# Nanobody substitutions against ribosomal protein L7Ae

Target, archaeal 50S ribosomal protein L7Ae: MEVNMDLNADIPKEVVSKAYEAAAVASKTGKIKKGINEVTKAIERGVAKLVLVAKDVNPKEIVMHLPALCDEKDIILVPVPTKEELASNVGLNIPTSAVAIIQEGDSKQLIKEITAKLKK

Starting nanobody (both chains numbered sequentially): QVQLQESGGGLVQAGGSLRLSCAASGRTSDIYAMGWFRQAPGKEREFVATVFLVFGTIVYADFVKGRFTLSRDNAKNMVYLQMNSLKPEDTAVYYCGAALLGVRVRRAGSYDYWGQGTQVTVSS

Here is the predicted structure of the unmutated complex.
């Protein structure tokens, strides 16, 4: 049984928009990993530069390890609204639970801006 | 824009229990993590426990060793710290903190808002 007593956390739309743009740019000019297993491996190996995770993943247990793991590895995690939006921003036809940027390509400045907003 | 108020502190004998409460008000929808730190006289604030609100992931400091439990009440924007098997070394002012964005939730510097603190005193 899953007892959900979560407070609703919203990331500012500006940060979400920049994260989507960073993922889109990195998918074209750099390298990304898609899906929970590949994203988890990238975080554990220390090669992830930015992680996006969809808030509408069900069951939540599939992604619940990501915040603590990213915190341990000092990797920025951006929760994003839906699997469908995440997929469309990286050119996928099916809903995608998580994406990790592993080579920034042209997204380097966007990632720096996101990092500055989140690590203050 | 976020206000935090702690309650539940007090004097208790070793082995006893207390439940600390933290009420969040204001723009609470922006909170990414809420948690507890403690500060004994002459020491820096020490991480106790926090919850990542997006999925409900909870992390604890190693010294907790199952003695403390963090929980939430979504309806009231409340976070609780149930403290059992209290020891004299748990004596401190306990602070509730809220982080709006970011990582490093074990670091006090990552928290944007703090409550006033509530004193916990554990007598031998």
């Amino acid at each position: 049984m899953e007892v959900n007593m979560d407070l609703n956390a919203d990331i500012p739309k500006e940060v979400v928009s920049k994260a989507y743009e960073a993922a889109a740019v990195a998918s074209k000019t750099g390298k990304i990993k898609k899906g929970i297993n590949e994203v988890t491996k990238a975080i554990e190996r220390g090669v992830a530069k930015l992680v996006l995770v969809a808030k509408d993943v069900n069951p939540k247990e599939i992604v619940m390890h990501l915040p603590a793991l990213c915190d341990e590895k000092d990797i920025i995690l951006v929760p994003v609204p839906t699997k469908e939006e995440l997929a469309s921003n990286v050119g996928l036809n099916i809903p995608t639970s998580a994406v990790a940027i592993i080579q920034e390509g042209d997204s380097k400045q966007l990632i720096k801006e996101i990092t500055a907003k989140l690590k203050k | 824009q976020v206000q935090l108020q702690e309650s539940g502190g007090g004097l208790v004998q070793a082995g006893g229990s207390l439940r600390l409460s933290c009420a969040a008000s204001g723009r609470t929808s922006d909170i990414y993590a809420m948690g507890w730190f403690r500060q004994a006289p002459g020491k820096e604030r020490e991480f106790v426990a926090t919850v990542f609100l997006v999925f409900g992931t909870i992390v604890y400091a190693d010294f907790v060793k199952g003695r403390f439990t963090l929980s939430r009440d979504n309806a009231k924007n409340m976070v609780y710290l149930q403290m059992n098997s209290l020891k004299p070394e748990d004596t401190a002012v306990y602070y509730c903190g809220a982080a709006l964005l970011g990582v490093r939730v074990r670091r006090a510097g990552s928290y944007d808002y703090w409550g006033q603190g509530t004193q916990v005193t554990v007598s031998s």

Every structure and binding outcome described here was computed, and none was measured.

1. With Phe55→Ile/Gly109→Glu, predicted binding weakened relative to the starting nanobody, the first baseline. In CDR2, Phe55 had packed against target Val53, Lys55, Val63, Met64 and Pro67. Isoleucine kept only the last two, and the pose shifted. Glu109 in CDR3 made no steady contact. Losing the broad aromatic ring was a plausible cause, though the two substitutions were not separated.

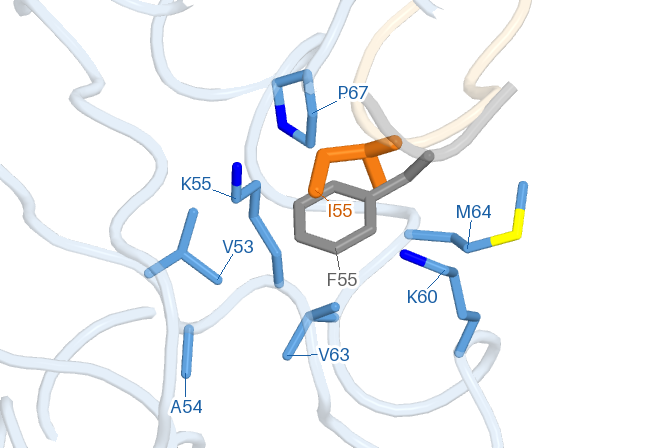
Phe55→Ile near target Val53, Lys55, Met64 and Pro67, with the old side chain gray, the new one orange and target residues blue. Throughout, dashed lines are the polar contacts of just the one model drawn; the discussion ignores those that don't recur across predictions.

2. For the design carrying Tyr32→Ala/Val105→Trp, modelled association was strongly disfavored relative to the baseline. Tyr32 in CDR1 had rested on target Pro79, and Val105 in CDR3 had formed a backbone hydrogen bond with target Asp71. The new complex could not be modelled reliably, so it was unclear whether removing one ring or adding another did the damage.

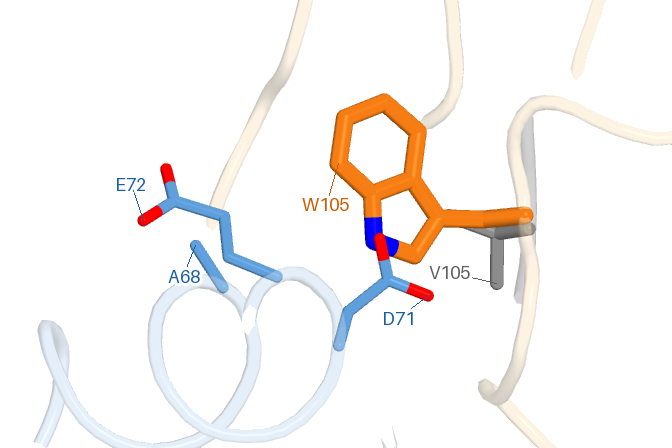
Val105→Trp, laid onto the earlier pose, near target Ala68, Asp71 and Glu72.

3. The design bearing Ser29→Phe performed about like the baseline in predicted binding. Ser29 in CDR1 had shared a backbone-to-backbone hydrogen bond with target Asp10. Phenylalanine found no lasting contact and the pose moved, suggesting that the bond contributed little.

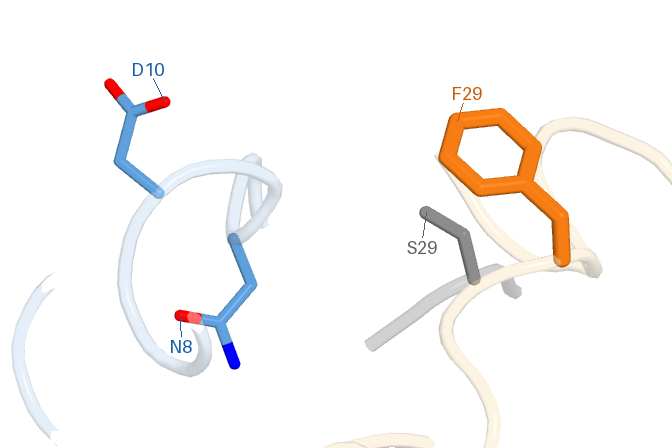
Ser29→Phe near target Asn8 and Asp10.

4. The expected effect of Ser29→Lys was that binding became neither clearly stronger nor weaker. The backbone bond again disappeared, and lysine only grazed target Asp6 and Asp10. Placing a positive charge near acidic residues was apparently not enough without a settled salt bridge. Ser29 was retained.

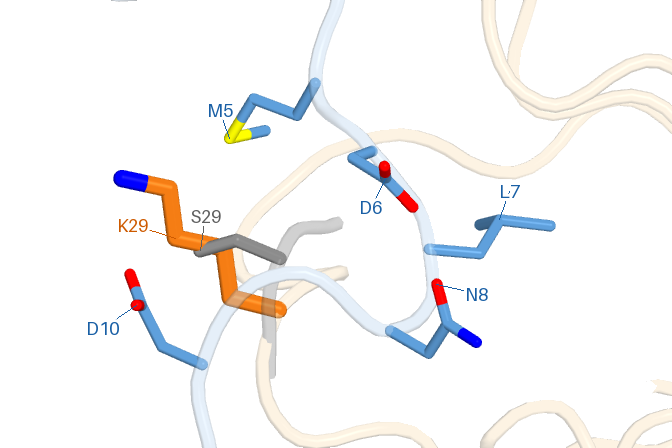
Ser29→Lys near target Asp6, Asn8 and Asp10.

5. Once Tyr32→Trp was introduced, the predicted interaction strengthened. Tyrosine had packed only on target Pro79, whereas tryptophan also reached Ala9, Ile11 and Leu77. Its larger ring probably covered more of this nonpolar patch, shielding it from water. This design became the baseline.

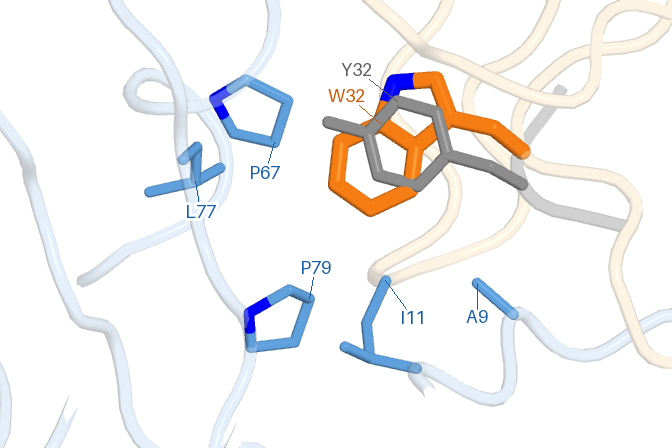
Tyr32→Trp among target Ala9, Ile11, Leu77 and Pro79.

6. Edited by Arg104→Trp, the nanobody was predicted to bind less strongly than the baseline. Arg104 in CDR3 had made a backbone hydrogen bond with target Asp71 and a salt bridge with Asp74. Tryptophan kept the former, replaced the latter with a hydrogen bond, and added packing on target Ile76 and Lys119. However, the pose shifted and binder Phe52 lost target Ala68 and Asp71. Accommodating the bulky ring may have cost more than it gained.

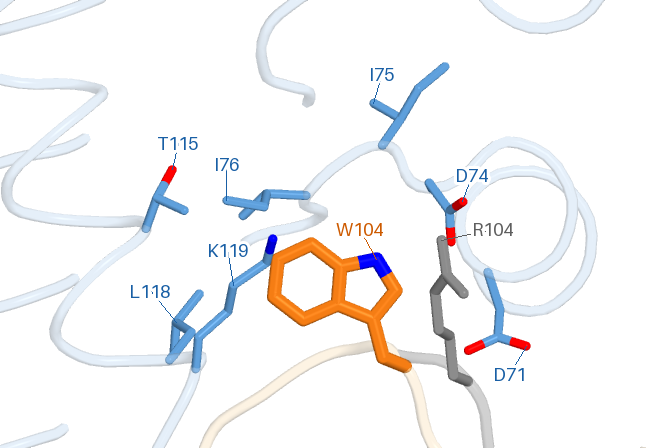
Arg104→Trp near target Asp71, Asp74, Ile76 and Lys119.

7. With Arg104→Ile/Asp112→Leu, predicted binding weakened greatly. Ile104 packed on target Ile76 but lost the bonds to Asp71 and Asp74, while Leu112, also in CDR3, gave up a salt bridge with target Lys120. The pose moved, and binder Trp32 and Phe52 each lost some packing. New contacts elsewhere apparently did not compensate, and neither substitution could be blamed alone.

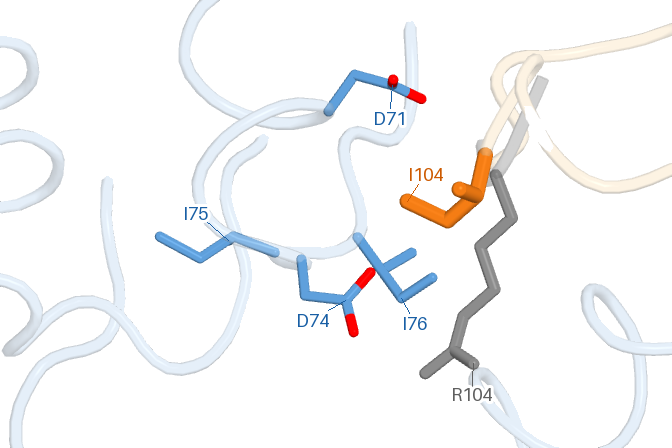
Arg104→Ile, with the old binder laid onto the new pose, near target Asp71, Asp74 and Ile76.

8. For the design carrying Phe55→Leu, modelled association was disfavored relative to the baseline. Leucine held target Lys60, Val63 and Pro67 but released Val53, Lys55 and Met64. Binder Trp32 and Phe52 also lost contacts, although binder Arg106 gained a salt bridge with target Asp71. Hydrophobicity alone seemed insufficient here without the reach of the flat ring.

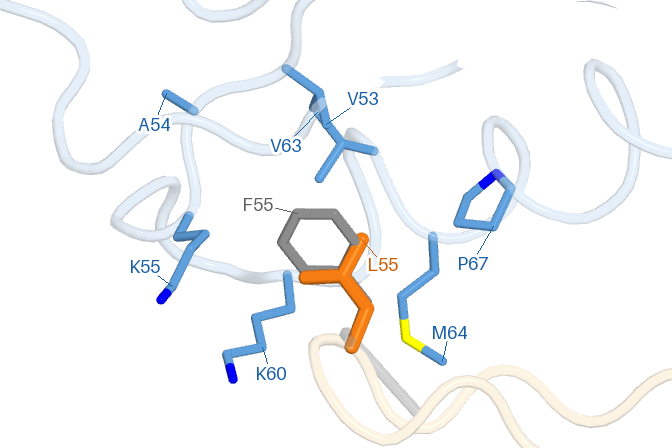
Phe55→Leu near target Val53, Lys55, Val63, Met64 and Pro67.

9. The design bearing Leu101→Lys underperformed the baseline in predicted binding. Leu101 in CDR3 had packed on target Leu118. Lysine instead hydrogen-bonded to the backbone of target Lys117 and lay against Lys120, and the shifted pose brought binder Asp30 close to target Asp10. Lost nonpolar packing and neighboring like charges could both have contributed.

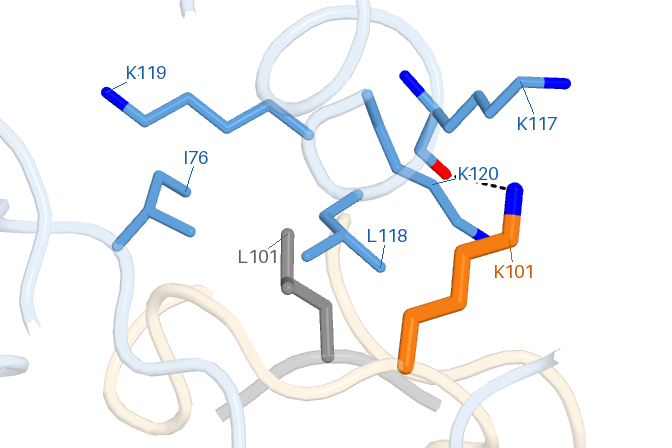
Leu101→Lys near target Lys117, Leu118 and Lys120.

10. The expected effect of Gly56→Pro was much weaker binding. Gly56 in CDR2 had only brushed target Met64, and the proline design gave no trustworthy pose. Contacts therefore offered no explanation, but proline restricts backbone angles that glycine allows and may have distorted the loop beside binder Phe55.

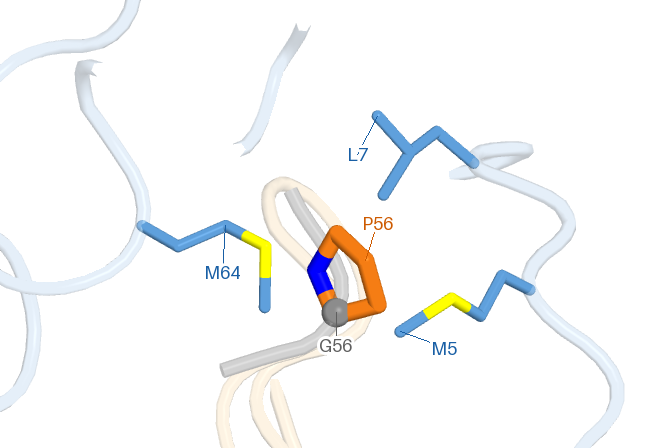
Gly56→Pro near target Met5, Leu7 and Met64.

11. Once Leu101→Phe was introduced, the modelled interaction strengthened. Phenylalanine preserved the contact with target Leu118 and extended to Ile11 and Pro12. The larger ring probably filled this hydrophobic site more completely, next to the patch covered by binder Trp32. The new baseline carried both Trp32 and Phe101.

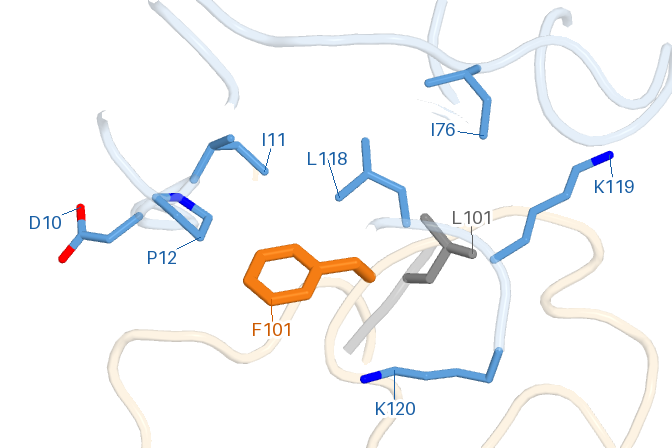
Leu101→Phe near target Ile11, Pro12 and Leu118.

12. Edited by Thr57→Ser, the nanobody was predicted to bind less strongly. Both residues hydrogen-bonded from CDR2 to the backbone of target Met64, and the serine design even gained contacts elsewhere, including binder Asn77 with target Met5. The contacts did not explain the decline, though threonine's extra methyl group may have steadied the loop.

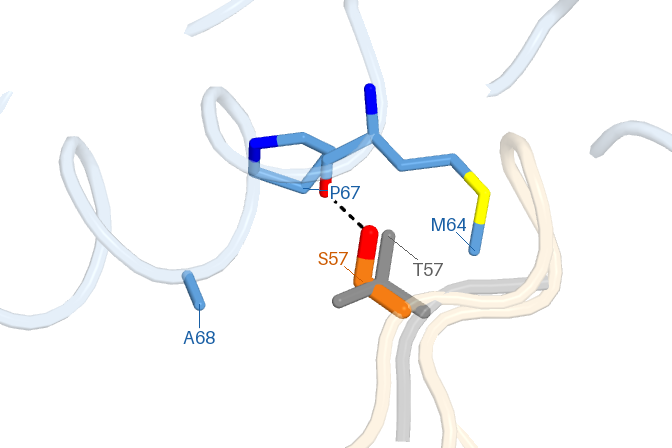
Thr57→Ser near target Met64, Pro67 and Ala68.

13. With Val51→His/Phe101→Met, predicted binding weakened. Position 51 in CDR2 had no steady target contact before or after. Met101 kept target Pro12 and Leu118 but exchanged Ile11 for Val15, and the pose shifted. A flexible chain may have fitted less well than a ring, or histidine may have disturbed the nanobody itself.

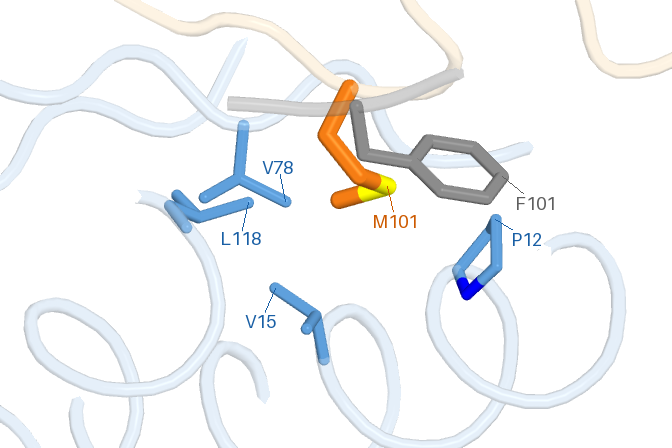
Phe101→Met, with the old binder laid onto the new pose, near target Pro12, Val15 and Leu118.

14. For the design carrying Val103→Pro/Asp112→Glu, computed association was disfavored relative to the baseline. Val103 in CDR3 had packed on target Asp74, whereas proline merely skimmed that residue and its neighbors. Glu112 lost a faint contact with target Lys120, and binder Leu53 left target Leu7. Proline may have reshaped the loop, but its effect was not isolated.

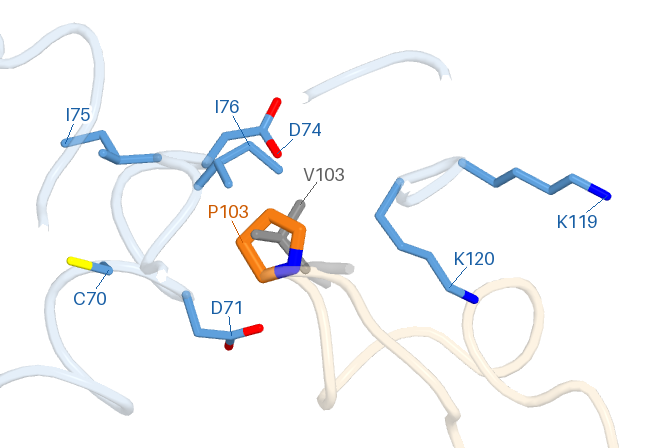
Val103→Pro near target Asp71, Asp74, Ile75 and Ile76.

15. The design bearing Phe55→Tyr fell far below the baseline in predicted binding. Tyrosine gained a hydrogen bond to the backbone of target Val53 and packing on Pro79, but lost Lys55 and Met64. The pose shifted, and binder Trp32 left target Ala9. Satisfying the added hydroxyl in this largely nonpolar site may have pulled the ring out of place.

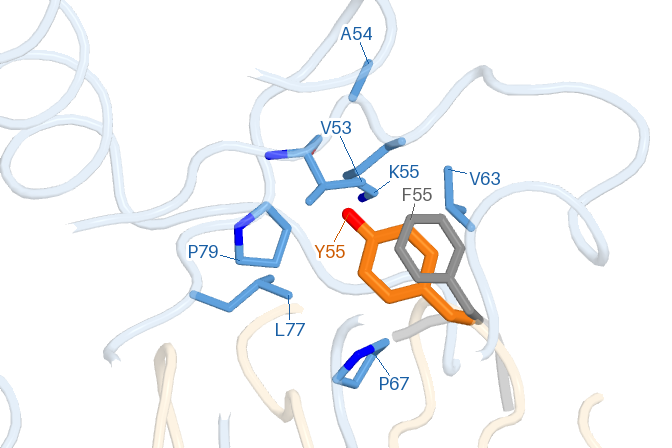
Phe55→Tyr near target Val53, Lys55, Val63, Pro67 and Pro79.

16. The expected effect of Phe52→Tyr was weaker binding. This CDR2 ring kept its packing on target Pro67, Ala68 and Asp71 and added a hydrogen bond to Asp71, while binder Trp32 lost target Ala9. The contacts gave no clear explanation, although a new hydrogen bond does not always repay the cost of stripping water from its partners.

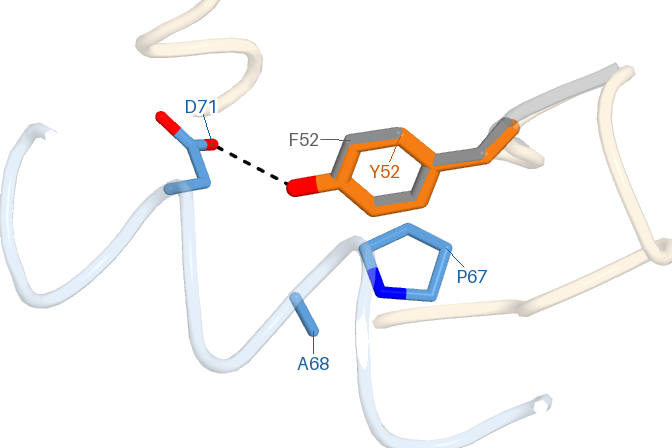
Phe52→Tyr near target Pro67, Ala68 and Asp71.

17. Once Gly102→Asp was introduced, the predicted interaction weakened sharply. Gly102 in CDR3 had lightly touched target Leu118. Aspartate approached target Lys119 and Lys120 without forming a salt bridge. The pose moved, separating binder Ser29 from target Asp10 and binder Leu53 from target Leu7. The loop may have needed glycine's small size or backbone freedom.

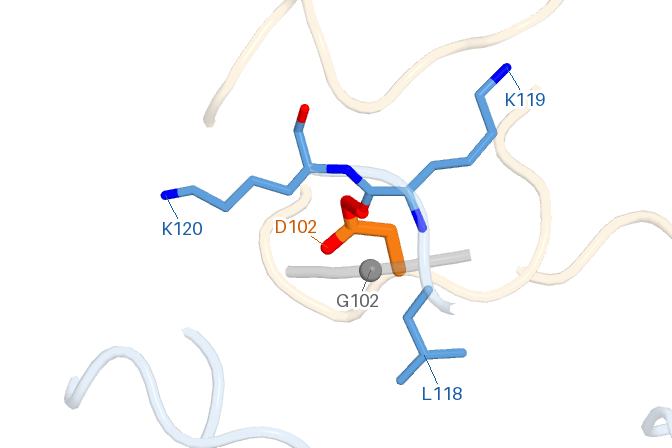
Gly102→Asp near target Leu118, Lys119 and Lys120.

18. Edited by Ile31→Thr/Arg104→Gly, the nanobody was predicted to bind more strongly. Thr31 in CDR1 lost only a marginal contact with target Ala9. Gly104 kept the backbone bond to target Asp71 and removed a positive charge near Lys119. Binder Arg107 took over the salt bridge with target Asp74, and binder Phe101 gained target Leu77 and Val78. Less bulk and repulsion may have let CDR3 settle, though neither substitution was tested alone. Both were carried forward.

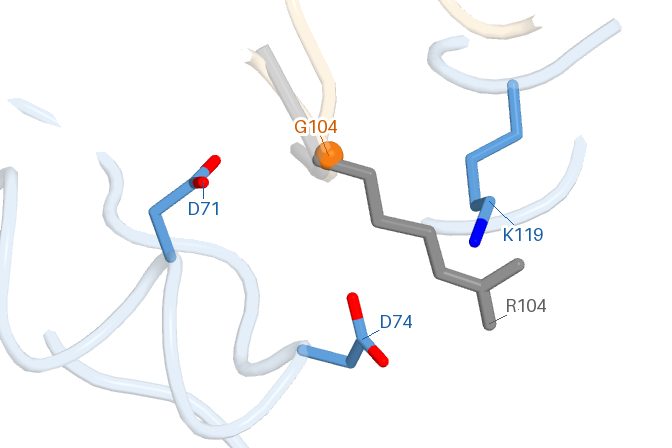
Arg104→Gly near target Asp71, Asp74 and Lys119.

The best design overall combined Ile31→Thr/Tyr32→Trp/Leu101→Phe/Arg104→Gly. It had a confidently modelled interface and was predicted to bind far better than the starting nanobody.

Final sequence: QVQLQESGGGLVQAGGSLRLSCAASGRTSDTWAMGWFRQAPGKEREFVATVFLVFGTIVYADFVKGRFTLSRDNAKNMVYLQMNSLKPEDTAVYYCGAALFGVGVRRAGSYDYWGQGTQVTVSS

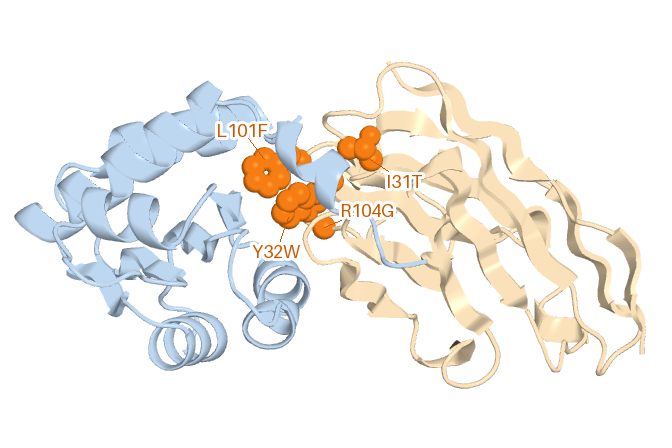
The final complex, with the target pale blue, the binder pale orange and the side chains that differ from the start as orange spheres.

Against L7Ae, the predictions favored aromatic packing at four binder positions. Trp32 and Phe101 covered the nonpolar surface around target Ile11 and Pro79, with Phe101 also reaching Leu77, Val78 and Leu118. Phe52 and Phe55 flanked target Pro67, and both did better than tyrosine. Position 55 also preferred its ring to an aliphatic chain.

Polar contacts supported this packing. Binder Thr57, favored over serine, bonded to the backbone of target Met64, and the backbone of binder Gly104 and Val105 bonded to target Asp71. Binder Arg107 and Asp112 paired with target Asp74 and Lys120, respectively. Position 104 did not need a charge of its own, and position 29 tolerated both replacements tried.

The predictions argued against proline at binder position 56, aspartate at 102, lysine at 101 and bulky hydrophobic residues at 104. Overall, they favored fuller coverage of the target's nonpolar patches over extra polar groups, provided the loops kept their fit.